# Shaping a nanobody against a nitroreductase family protein

The target was a member of the nitroreductase family, a group of enzymes that typically use a flavin cofactor. The site lay mostly on two loops and the neighbouring strands, where aromatic and aliphatic side chains mixed with acidic ones.

Target sequence: MELLDVMLKRRSTRKFNQEPITKEELDKILASALLAPTSMNRKPCNFMVVERKETLEELSKAKDHGADLISGADKAIVVVADTFLADTWIEDSSIALTYMHLMAAELDIGSCWVQIHLRSRDGVDSEEIVREILKIDDYYRVVGILALGHSDNIPKPHSLEDIDKNKIHFLV

Starting nanobody: DVQLQASGGGSVQAGGSLRLSCVASQNLSRFPFMGWYRQVPGSQRERVALIHRDIIFYAGSVEGRFTISRDNAKNSIYLQMNNLKPEDSAVYYCRASDITAYWGQGTQVTVSS

Structure prediction before any mutation:
């Protein structure tokens, strides 16, 4: 499959079935995250794989809106960044999340990026809630969580005809 | 199942020295962060010294008086405390973390004037 076709196919999936993600599939998704470029090759990101239904349920309550889909996922990958190592941890984490989202699409696995940075639950920082659930040290920051699962209903692929070319400006 | 065993606390007069030791049950290369914290009753724990990979940080109140070091062969980290002051009196905790923080039990340091 060509990379552009994978990009068109990639959609956020919020409803998952009961089919488990295999070890081979998970290994490819994690490998894509570890291959993602980082500023000055500093590699500040670590990847916590969450498989326990109880923990997925706790994560689904980490922010006011947009996390409840996690409770139905087969797995979630939480990206945790060492900010002493890199001041570009937001960018580095976001690139890793994107690589995993694209690899999931290539494998016909549904995925959804759940934003954690700059979100809250009842006025409490969602990042602190996630760190508490997963016992993450406060030297680490969390940009987002990738929820993963197979789905019976895959959203319609994007079309190149629908892109907004007005966002492209040539400097002449 | 990471265990940290801290020792070396005690009582000393102001101007004196103590050396704290902390032995880890795991190879120190596992932990990007290793350090010493202290706590006075009724206050939050404060960071005293930190090793992040090969870079060392000190709290301003102890800089120049305290030295953190490690011995990978013994899975140990140390805090050499010189020119101790009464305000250094606290329970001292070693800490190591990979993504999760692990704490040793405290060792009491008491500095009398």
């Amino acid at each position: 499959m060509e990379l552009l076709d994978v990009m068109l196919k990639r959609r956020s999936t919020r409803k998952f079935n009961q089919e488990p993600i295999t070890k081979e599939e998970l290994d490819k998704i994690l490998a894509s995250a570890l291959l993602a470029p980082t500023s000055m090759n500093r590699k500040p990101c670590n990847f916590m794989v969450v498989e326990r239904k109880e923990t997925l349920e706790e994560l689904s309550k980490a922010k006011d809106h947009g996390a409840d889909l996690i409770s139905g996922a087969d797995k979630a990958i939480v990206v945790v960044a060492d900010t002493f190592l890199a001041d570009t941890w937001i960018e580095d984490s976001s690139i890793a999340l994107t690589y995993m989202h694209l690899m999931a699409a290539e494998l016909d696995i549904g995925s959804c990026w759940v934003q954690i940075h700059l979100r809250s639950r009842d006025g409490v920082d969602s990042e602190e809630i996630v760190r508490e659930i997963l016992k993450i040290d406060d030297y680490y920051r969390v940009v987002g969580i990738l929820a993963l699962g197979h789905s019976d209903n895959i959203p319609k692929p994007h079309s190149l005809e629908d892109i907004d070319k007005n966002k492209i400006h040539f400097l002449v | 199942d990471v265990q940290l065993q801290a020792s070396g606390g005690g009582s000393v007069q102001a101007g004196g020295s103590l050396r704290l030791s902390c032995v880890a049950s795991q190879n120190l290369s596992r932990f990007p962060f290793m350090g010493w914290y202290r706590q006075v009753p009724g206050s939050q724990r404060e960071r005293v010294a930190l090793i992040h990979r090969d870079i060392i940080f000190y709290a301003g109140s102890v800089e120049g008086r305290f030295t953190i070091s490690r011995d990978n062969a013994k899975n140990s980290i140390y805090l050499q405390m010189n020119n101790l002051k009464p305000e250094d009196s606290a329970v001292y905790y070693c800490r190591a973390s990979d993504i999760t923080a692990y704490w040793g039990q405290g060792t009491q340091v008491t500095v009398s004037s």

All structures and binding effects described here were computed, and none was measured. Residues are numbered sequentially along each chain, without an antibody numbering scheme. Each mutant was compared with the parent sequence, meaning the best design up to that point.

At the start, the nanobody's third binding loop, CDR3, ran along the target's Lys135 to Tyr140. CDR1 and CDR2 lay against the target's Asp82, Phe84, Leu85, Tyr139 and Tyr140, while the nanobody's framework residues Tyr37 and Arg47 hydrogen-bonded to target Tyr139.

## CDR3 and the patch around the target's Met48

The first mutant combined Ile99→Val and Thr100→Ile in CDR3, and predicted binding was greatly improved. The smaller Val99 no longer reached the target's Val80, but stayed against its Asn46, Met48, Ile136 and Tyr140. It kept a backbone hydrogen bond with target Asp137 and gained one to Tyr140, which the binder's Asp98 lost. Ile100 exchanged threonine's hydrogen bond to the target's Lys135 backbone for contact with Met48, a plausible partner for a nonpolar side chain. Both mutations were kept.

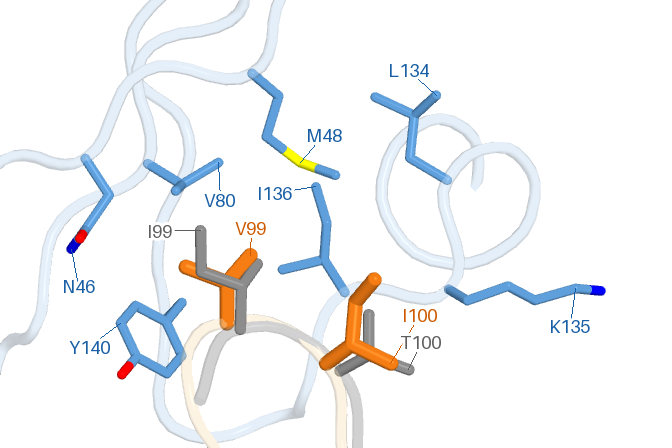
Ile99→Val and Thr100→Ile, with old side chains in gray, new ones in orange and target residues, including Met48, Lys135 and Tyr140, in blue. Dashes in these pictures mark polar contacts in a single prediction; the text counts only contacts that most of the models share.

With Ser97→Gly and Val99→Tyr, the design came out far behind in the prediction. No reliable bound arrangement emerged, so only the old contacts offered clues. Glycine lacked the hydroxyl with which Ser97 could bond to the target's Asp137, and tyrosine was probably too large for valine's place.

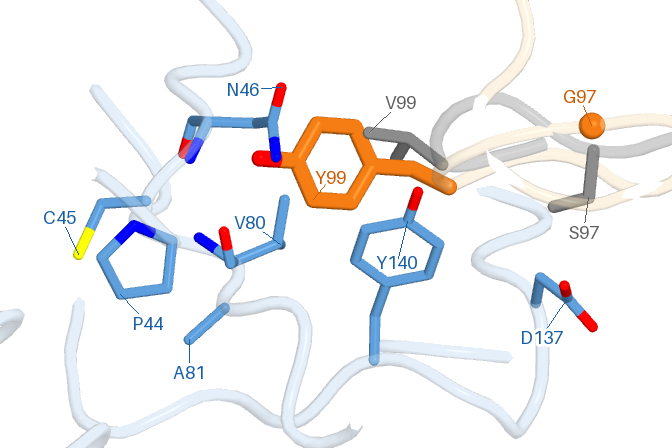
Val99→Tyr and Ser97→Gly, laid onto the parent's pose near the target's Asn46, Val80, Asp137 and Tyr140.

Arg95→Val with Val99→Lys made the nanobody much less likely to bind, by the model, and left its placement uncertain. The pair removed Arg95's salt bridge to the target's Asp137 and put a charge where valine had met a largely nonpolar patch. Either could have been costly.

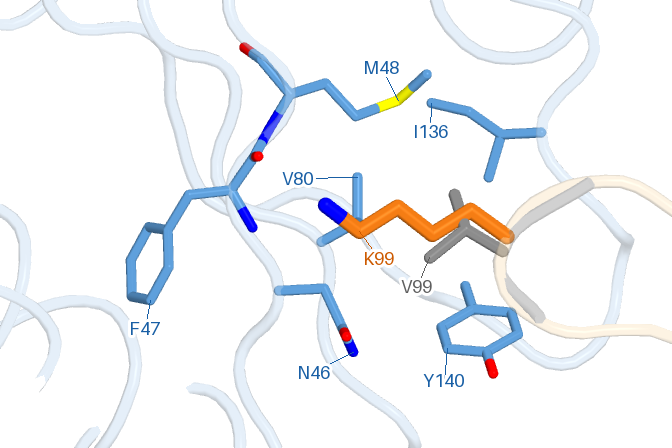
Val99→Lys, laid onto the parent's pose among the target's Asn46, Met48, Val80 and Ile136.

A mutant carrying Arg95→Ser and Asp98→Pro underperformed badly in silico, again without a dependable complex. The binder's Asp98 had only grazed the target's Asn46 and Tyr140, which made the missing Arg95 salt bridge a natural suspect, although proline might also have distorted CDR3.

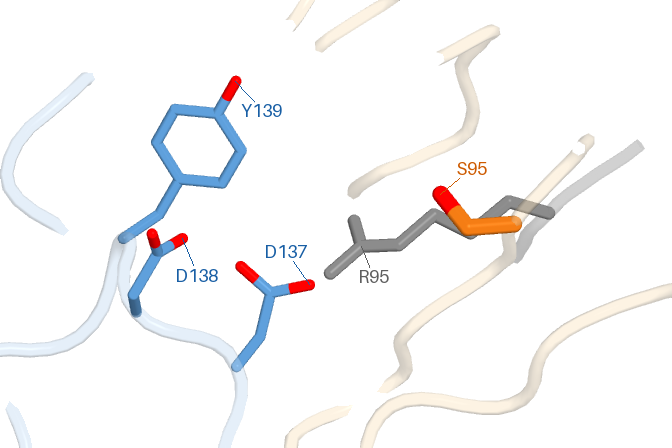
Arg95→Ser beside the target's Asp137, Asp138 and Tyr139.

Pairing Phe33→Met in CDR1 with Val99→Arg sharply reduced predicted binding. The model could not settle on a placement. Methionine gave up a ring that had rested against the target's Asp82, Phe84, Tyr139 and Tyr140, and arginine was probably too long and too charged for position 99.

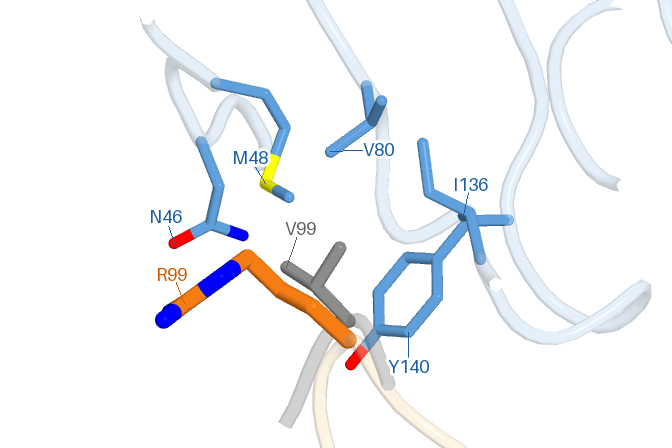
Val99→Arg among the target's Asn46, Met48, Val80, Ile136 and Tyr140.

## CDR3 along the target's Lys135 and Asp137

Asp98→Asn and Ala101→Leu together outperformed the parent sequence in silico. Asn98 stayed at the fringe of the interface, though it removed a negative charge near an acidic loop. Leu101 retained alanine's contact with the target's Asp137 and added a backbone-to-backbone hydrogen bond with its Lys135, while the binder's Arg95 settled against target Tyr139. Leucine may have seated the loop better, but the mutations were not tested separately. Both were carried forward.

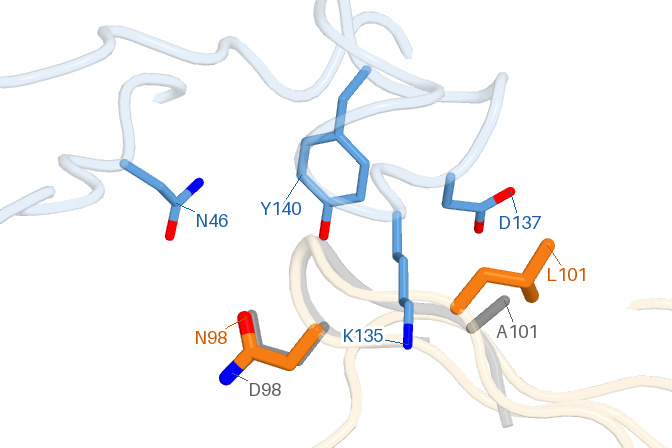
Ala101→Leu and Asp98→Asn near the target's Asn46, Lys135, Asp137 and Tyr140.

After Ile100→Thr and Leu101→Ser, predicted binding was greatly reduced. Thr100 lay against the target's Lys135 instead of Met48. Ser101 gained a hydrogen bond to target Asp137 but lost the backbone link to Lys135. The new polar contact apparently could not replace what the nonpolar pair had provided.

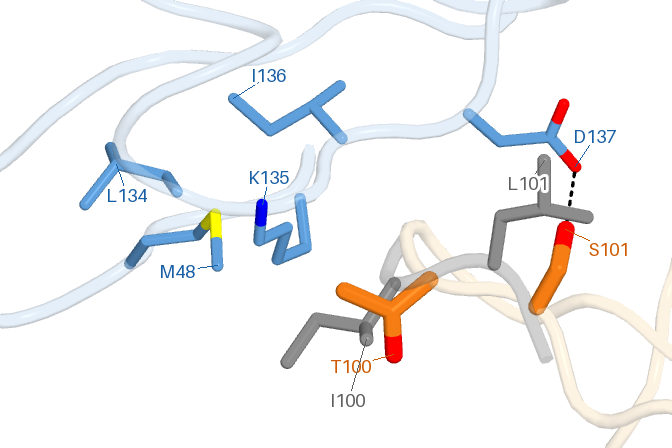
Ile100→Thr and Leu101→Ser beside the target's Met48, Lys135 and Asp137.

## CDR1 and CDR2 around the target's Phe84

The CDR2 mutations Leu50→Pro and Arg53→Tyr came out behind in the prediction. Tyr53 met the target's Leu85 as arginine had. Leu50, however, had rested on the target's Phe84 and Tyr139, whereas proline only brushed Tyr139, and the binder's Arg47 lost its hydrogen bond to that residue. Looser contact with these rings was a likely cause.

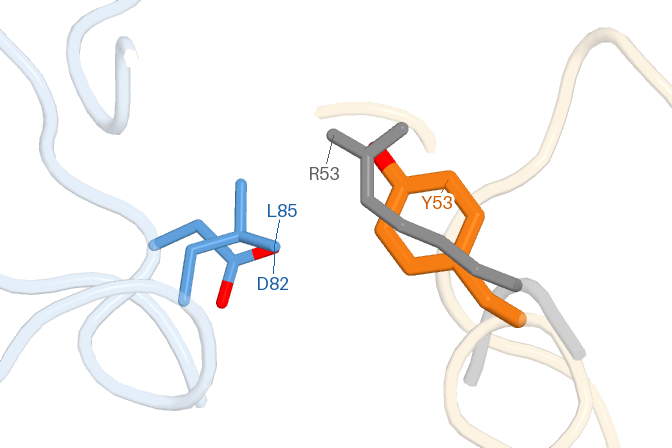
Arg53→Tyr next to the target's Asp82 and Leu85.

Pro32→Thr in CDR1 and Phe57→Tyr in CDR2 made the design more likely to bind, by the model. The contacts did not explain why: position 32 still skimmed the target's Asp82 and Tyr140, and the ring at 57 still lay on its Phe84. This mutant became the parent sequence.

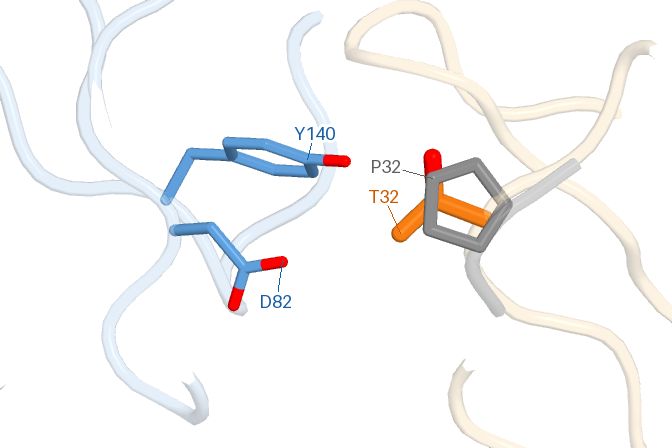
Pro32→Thr near the target's Asp82 and Tyr140.

At the same positions, Thr32→Ser and Tyr57→Trp reduced predicted binding. Serine lost a faint contact with the target's Asp82. Tryptophan left the target's Phe84 and found no consistent partner, perhaps because its larger ring did not fit there.

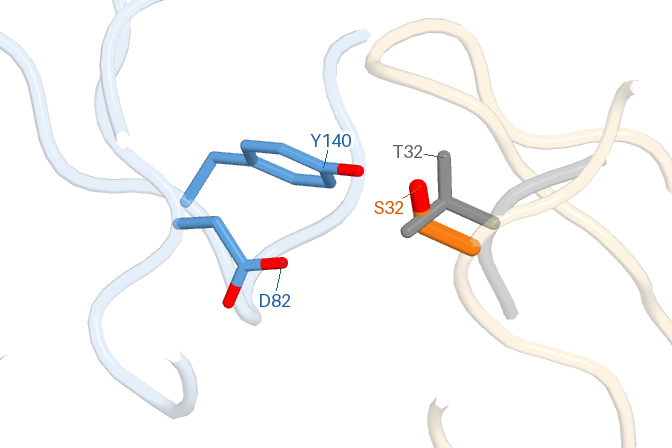
Thr32→Ser near the target's Asp82 and Tyr140.

## The target's Asp137 and its aromatic neighbours

The mutant with Arg95→His and Leu101→Asp fell far behind in the prediction. His95 still touched the target's Tyr139 but made no salt bridge to Asp137. Asp101 kept the backbone bond with target Lys135, yet placed its negative charge beside that same Asp137. An attraction had probably given way to a repulsion.

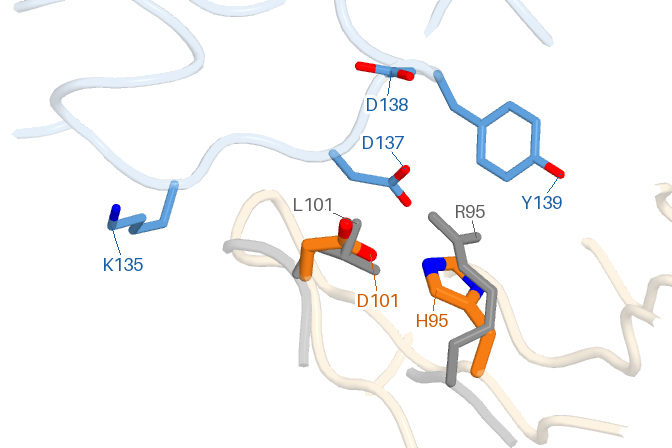
Leu101→Asp and Arg95→His around the target's Lys135, Asp137 and Tyr139.

Phe33→His combined with Tyr57→Trp underperformed by a wide margin in silico. The smaller, more polar His33 held on to the target's Tyr139 and Tyr140 but lost Asp82 and Phe84, and Trp57 again had no stable contact. The binder's Leu50 also left target Phe84, and its Tyr37 lost the bond to Tyr139. New contacts from the binder's Thr32 and Arg47 evidently did not compensate.

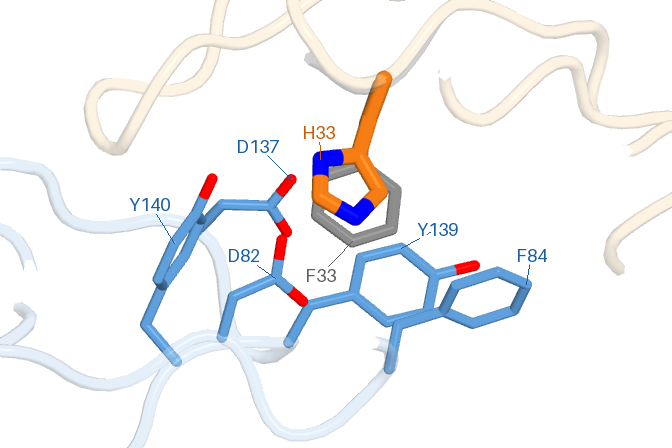
Phe33→His among the target's Asp82, Phe84, Tyr139 and Tyr140.

Ser97→Thr and Leu101→Phe left the nanobody far less likely to bind, by the model. Thr97 preserved serine's contacts with the target's Asp137. Phe101 spread across target Lys135, Ile136 and Asp137 but lost the backbone hydrogen bond, and the binder's Arg95 came off target Tyr139. The added bulk may have shifted CDR3.

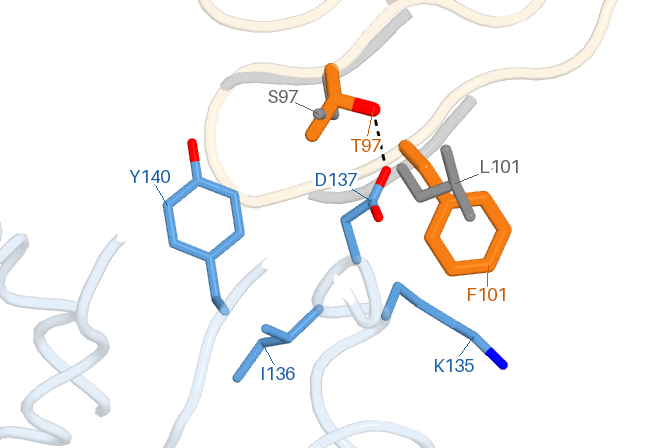
Leu101→Phe and Ser97→Thr beside the target's Lys135, Ile136 and Asp137.

With Phe33→Leu and Arg53→Gln, predicted binding was reduced. Leu33 reached the target's Phe84 and Tyr139 but no longer Asp82 or Tyr140, and Gln53 scarcely met its Leu85. The binder's Thr32 gained a hydrogen bond to target Tyr140, while Leu50 lost contact with target Phe84. Leucine seemed only a partial substitute for the broad ring.

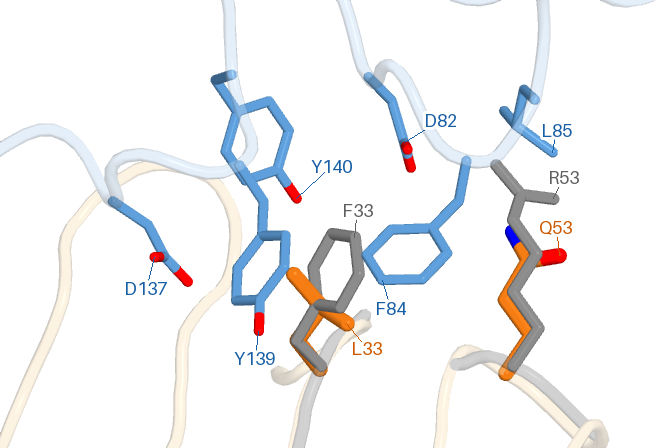
Phe33→Leu and Arg53→Gln near the target's Asp82, Phe84, Leu85, Tyr139 and Tyr140.

Phe33→Arg and Arg53→Ile came out far behind in the prediction. Arg33 left the target's Asp82 and Phe84 to form a salt bridge with Asp137, and Ile53 moved from target Leu85 to Phe84. The binder's Thr32, His52 and Ile55 gained contacts, but its framework bonds to target Tyr139 disappeared, as did Leu50's contact with Phe84. The rearrangement apparently cost more than the salt bridge returned.

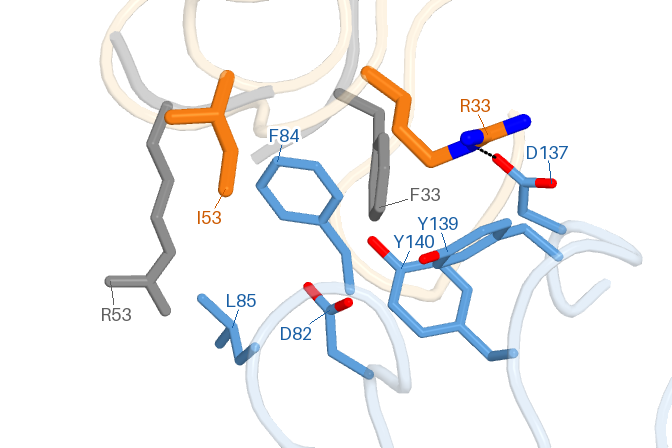
Phe33→Arg and Arg53→Ile near the target's Phe84, Leu85, Asp137 and Tyr139.

## CDR3 positions 99 to 101

The combination of Arg53→Gln and Ile100→Phe underperformed in silico. Phe100 kept contact with the target's Met48 and also reached Lys135, while Gln53 again drew back from target Leu85. That weaker contact could account for the result, though a poor fit of the ring could not be excluded.

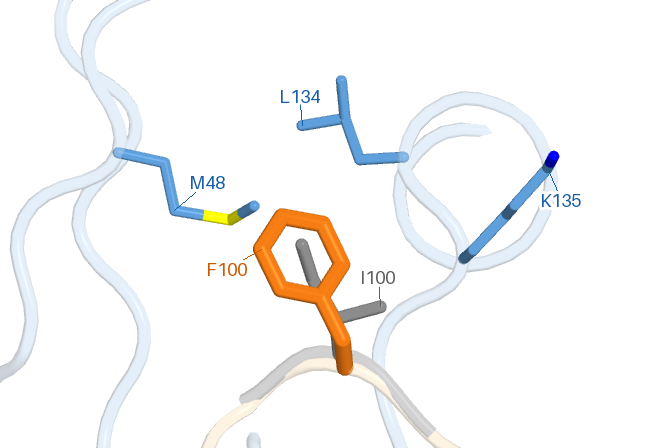
Ile100→Phe beside the target's Met48, Leu134 and Lys135.

Val99→Ile and Leu101→Ala restored two starting residues, and predicted binding was strongly reduced. Ile99 made the same contacts as valine, which in this parent also reached the target's Val80. Ala101 lost the backbone bond with target Lys135, pointing to position 101 as the likelier cause.

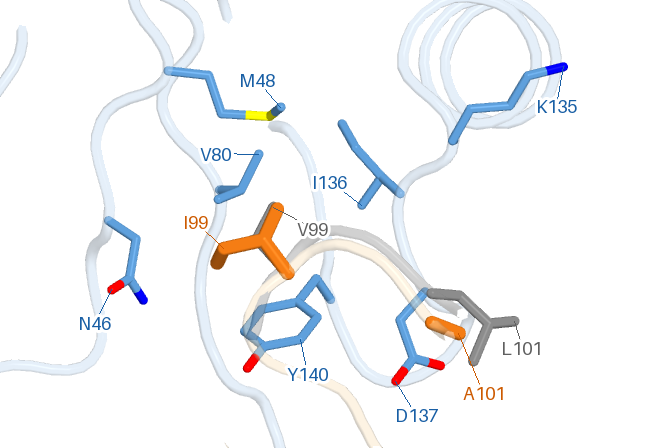
Val99→Ile and Leu101→Ala among the target's Met48, Val80, Lys135 and Asp137.

When Val99→Ile was paired with Leu101→Pro, the design was much less likely to bind, by the model. Ile99 again matched valine's contacts. Proline, which has no backbone NH to donate, lost the bond with the target's Lys135. The binder's Arg95 and Ile100 also came away from target Tyr139 and Met48, respectively, suggesting a wider disturbance of the loop.

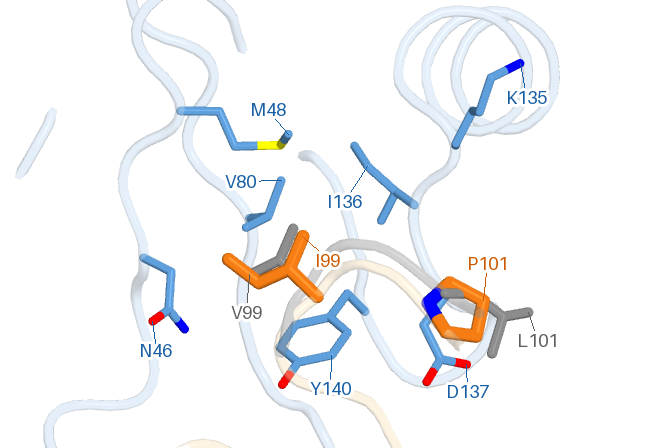
Val99→Ile and Leu101→Pro among the target's Met48, Lys135, Asp137 and Tyr140.

## The whole interface

The best design carried Pro32→Thr, Phe57→Tyr, Asp98→Asn, Ile99→Val, Thr100→Ile and Ala101→Leu. It far outperformed the starting nanobody in silico, and its interface was modelled with confidence.

Final nanobody: DVQLQASGGGSVQAGGSLRLSCVASQNLSRFTFMGWYRQVPGSQRERVALIHRDIIYYAGSVEGRFTISRDNAKNSIYLQMNNLKPEDSAVYYCRASNVILYWGQGTQVTVSS

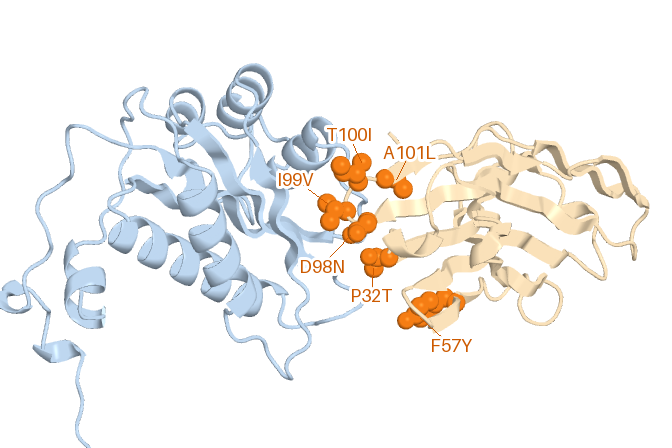
The final complex, with the target in pale blue, the nanobody in pale orange and side chains that differ from the start as orange spheres.

Because the mutations came in pairs, preferences at single positions remain inferences. In CDR3, the predictions favored a compact aliphatic run: Val99 in the patch around the target's Met48 and Ile136, Ile100 against Met48, and Leu101 with its backbone bonded to target Lys135. They also favored meeting the target's Asp137 with a positive Arg95 and a small, hydrogen-bonding Ser97.

Across the target's Phe84 and Tyr139, the preferred binder offered a phenyl ring at 33, leucine at 50 and tyrosine at 57, with Arg53 reaching target Leu85. The binder's Tyr37, Arg47 and His52 supplied hydrogen bonds but were never varied. The predictions argued against large or charged residues at 99, small, acidic or aromatic ones at 101, tryptophan at 57, proline at 50, 98 or 101, and replacing Phe33 or Arg95.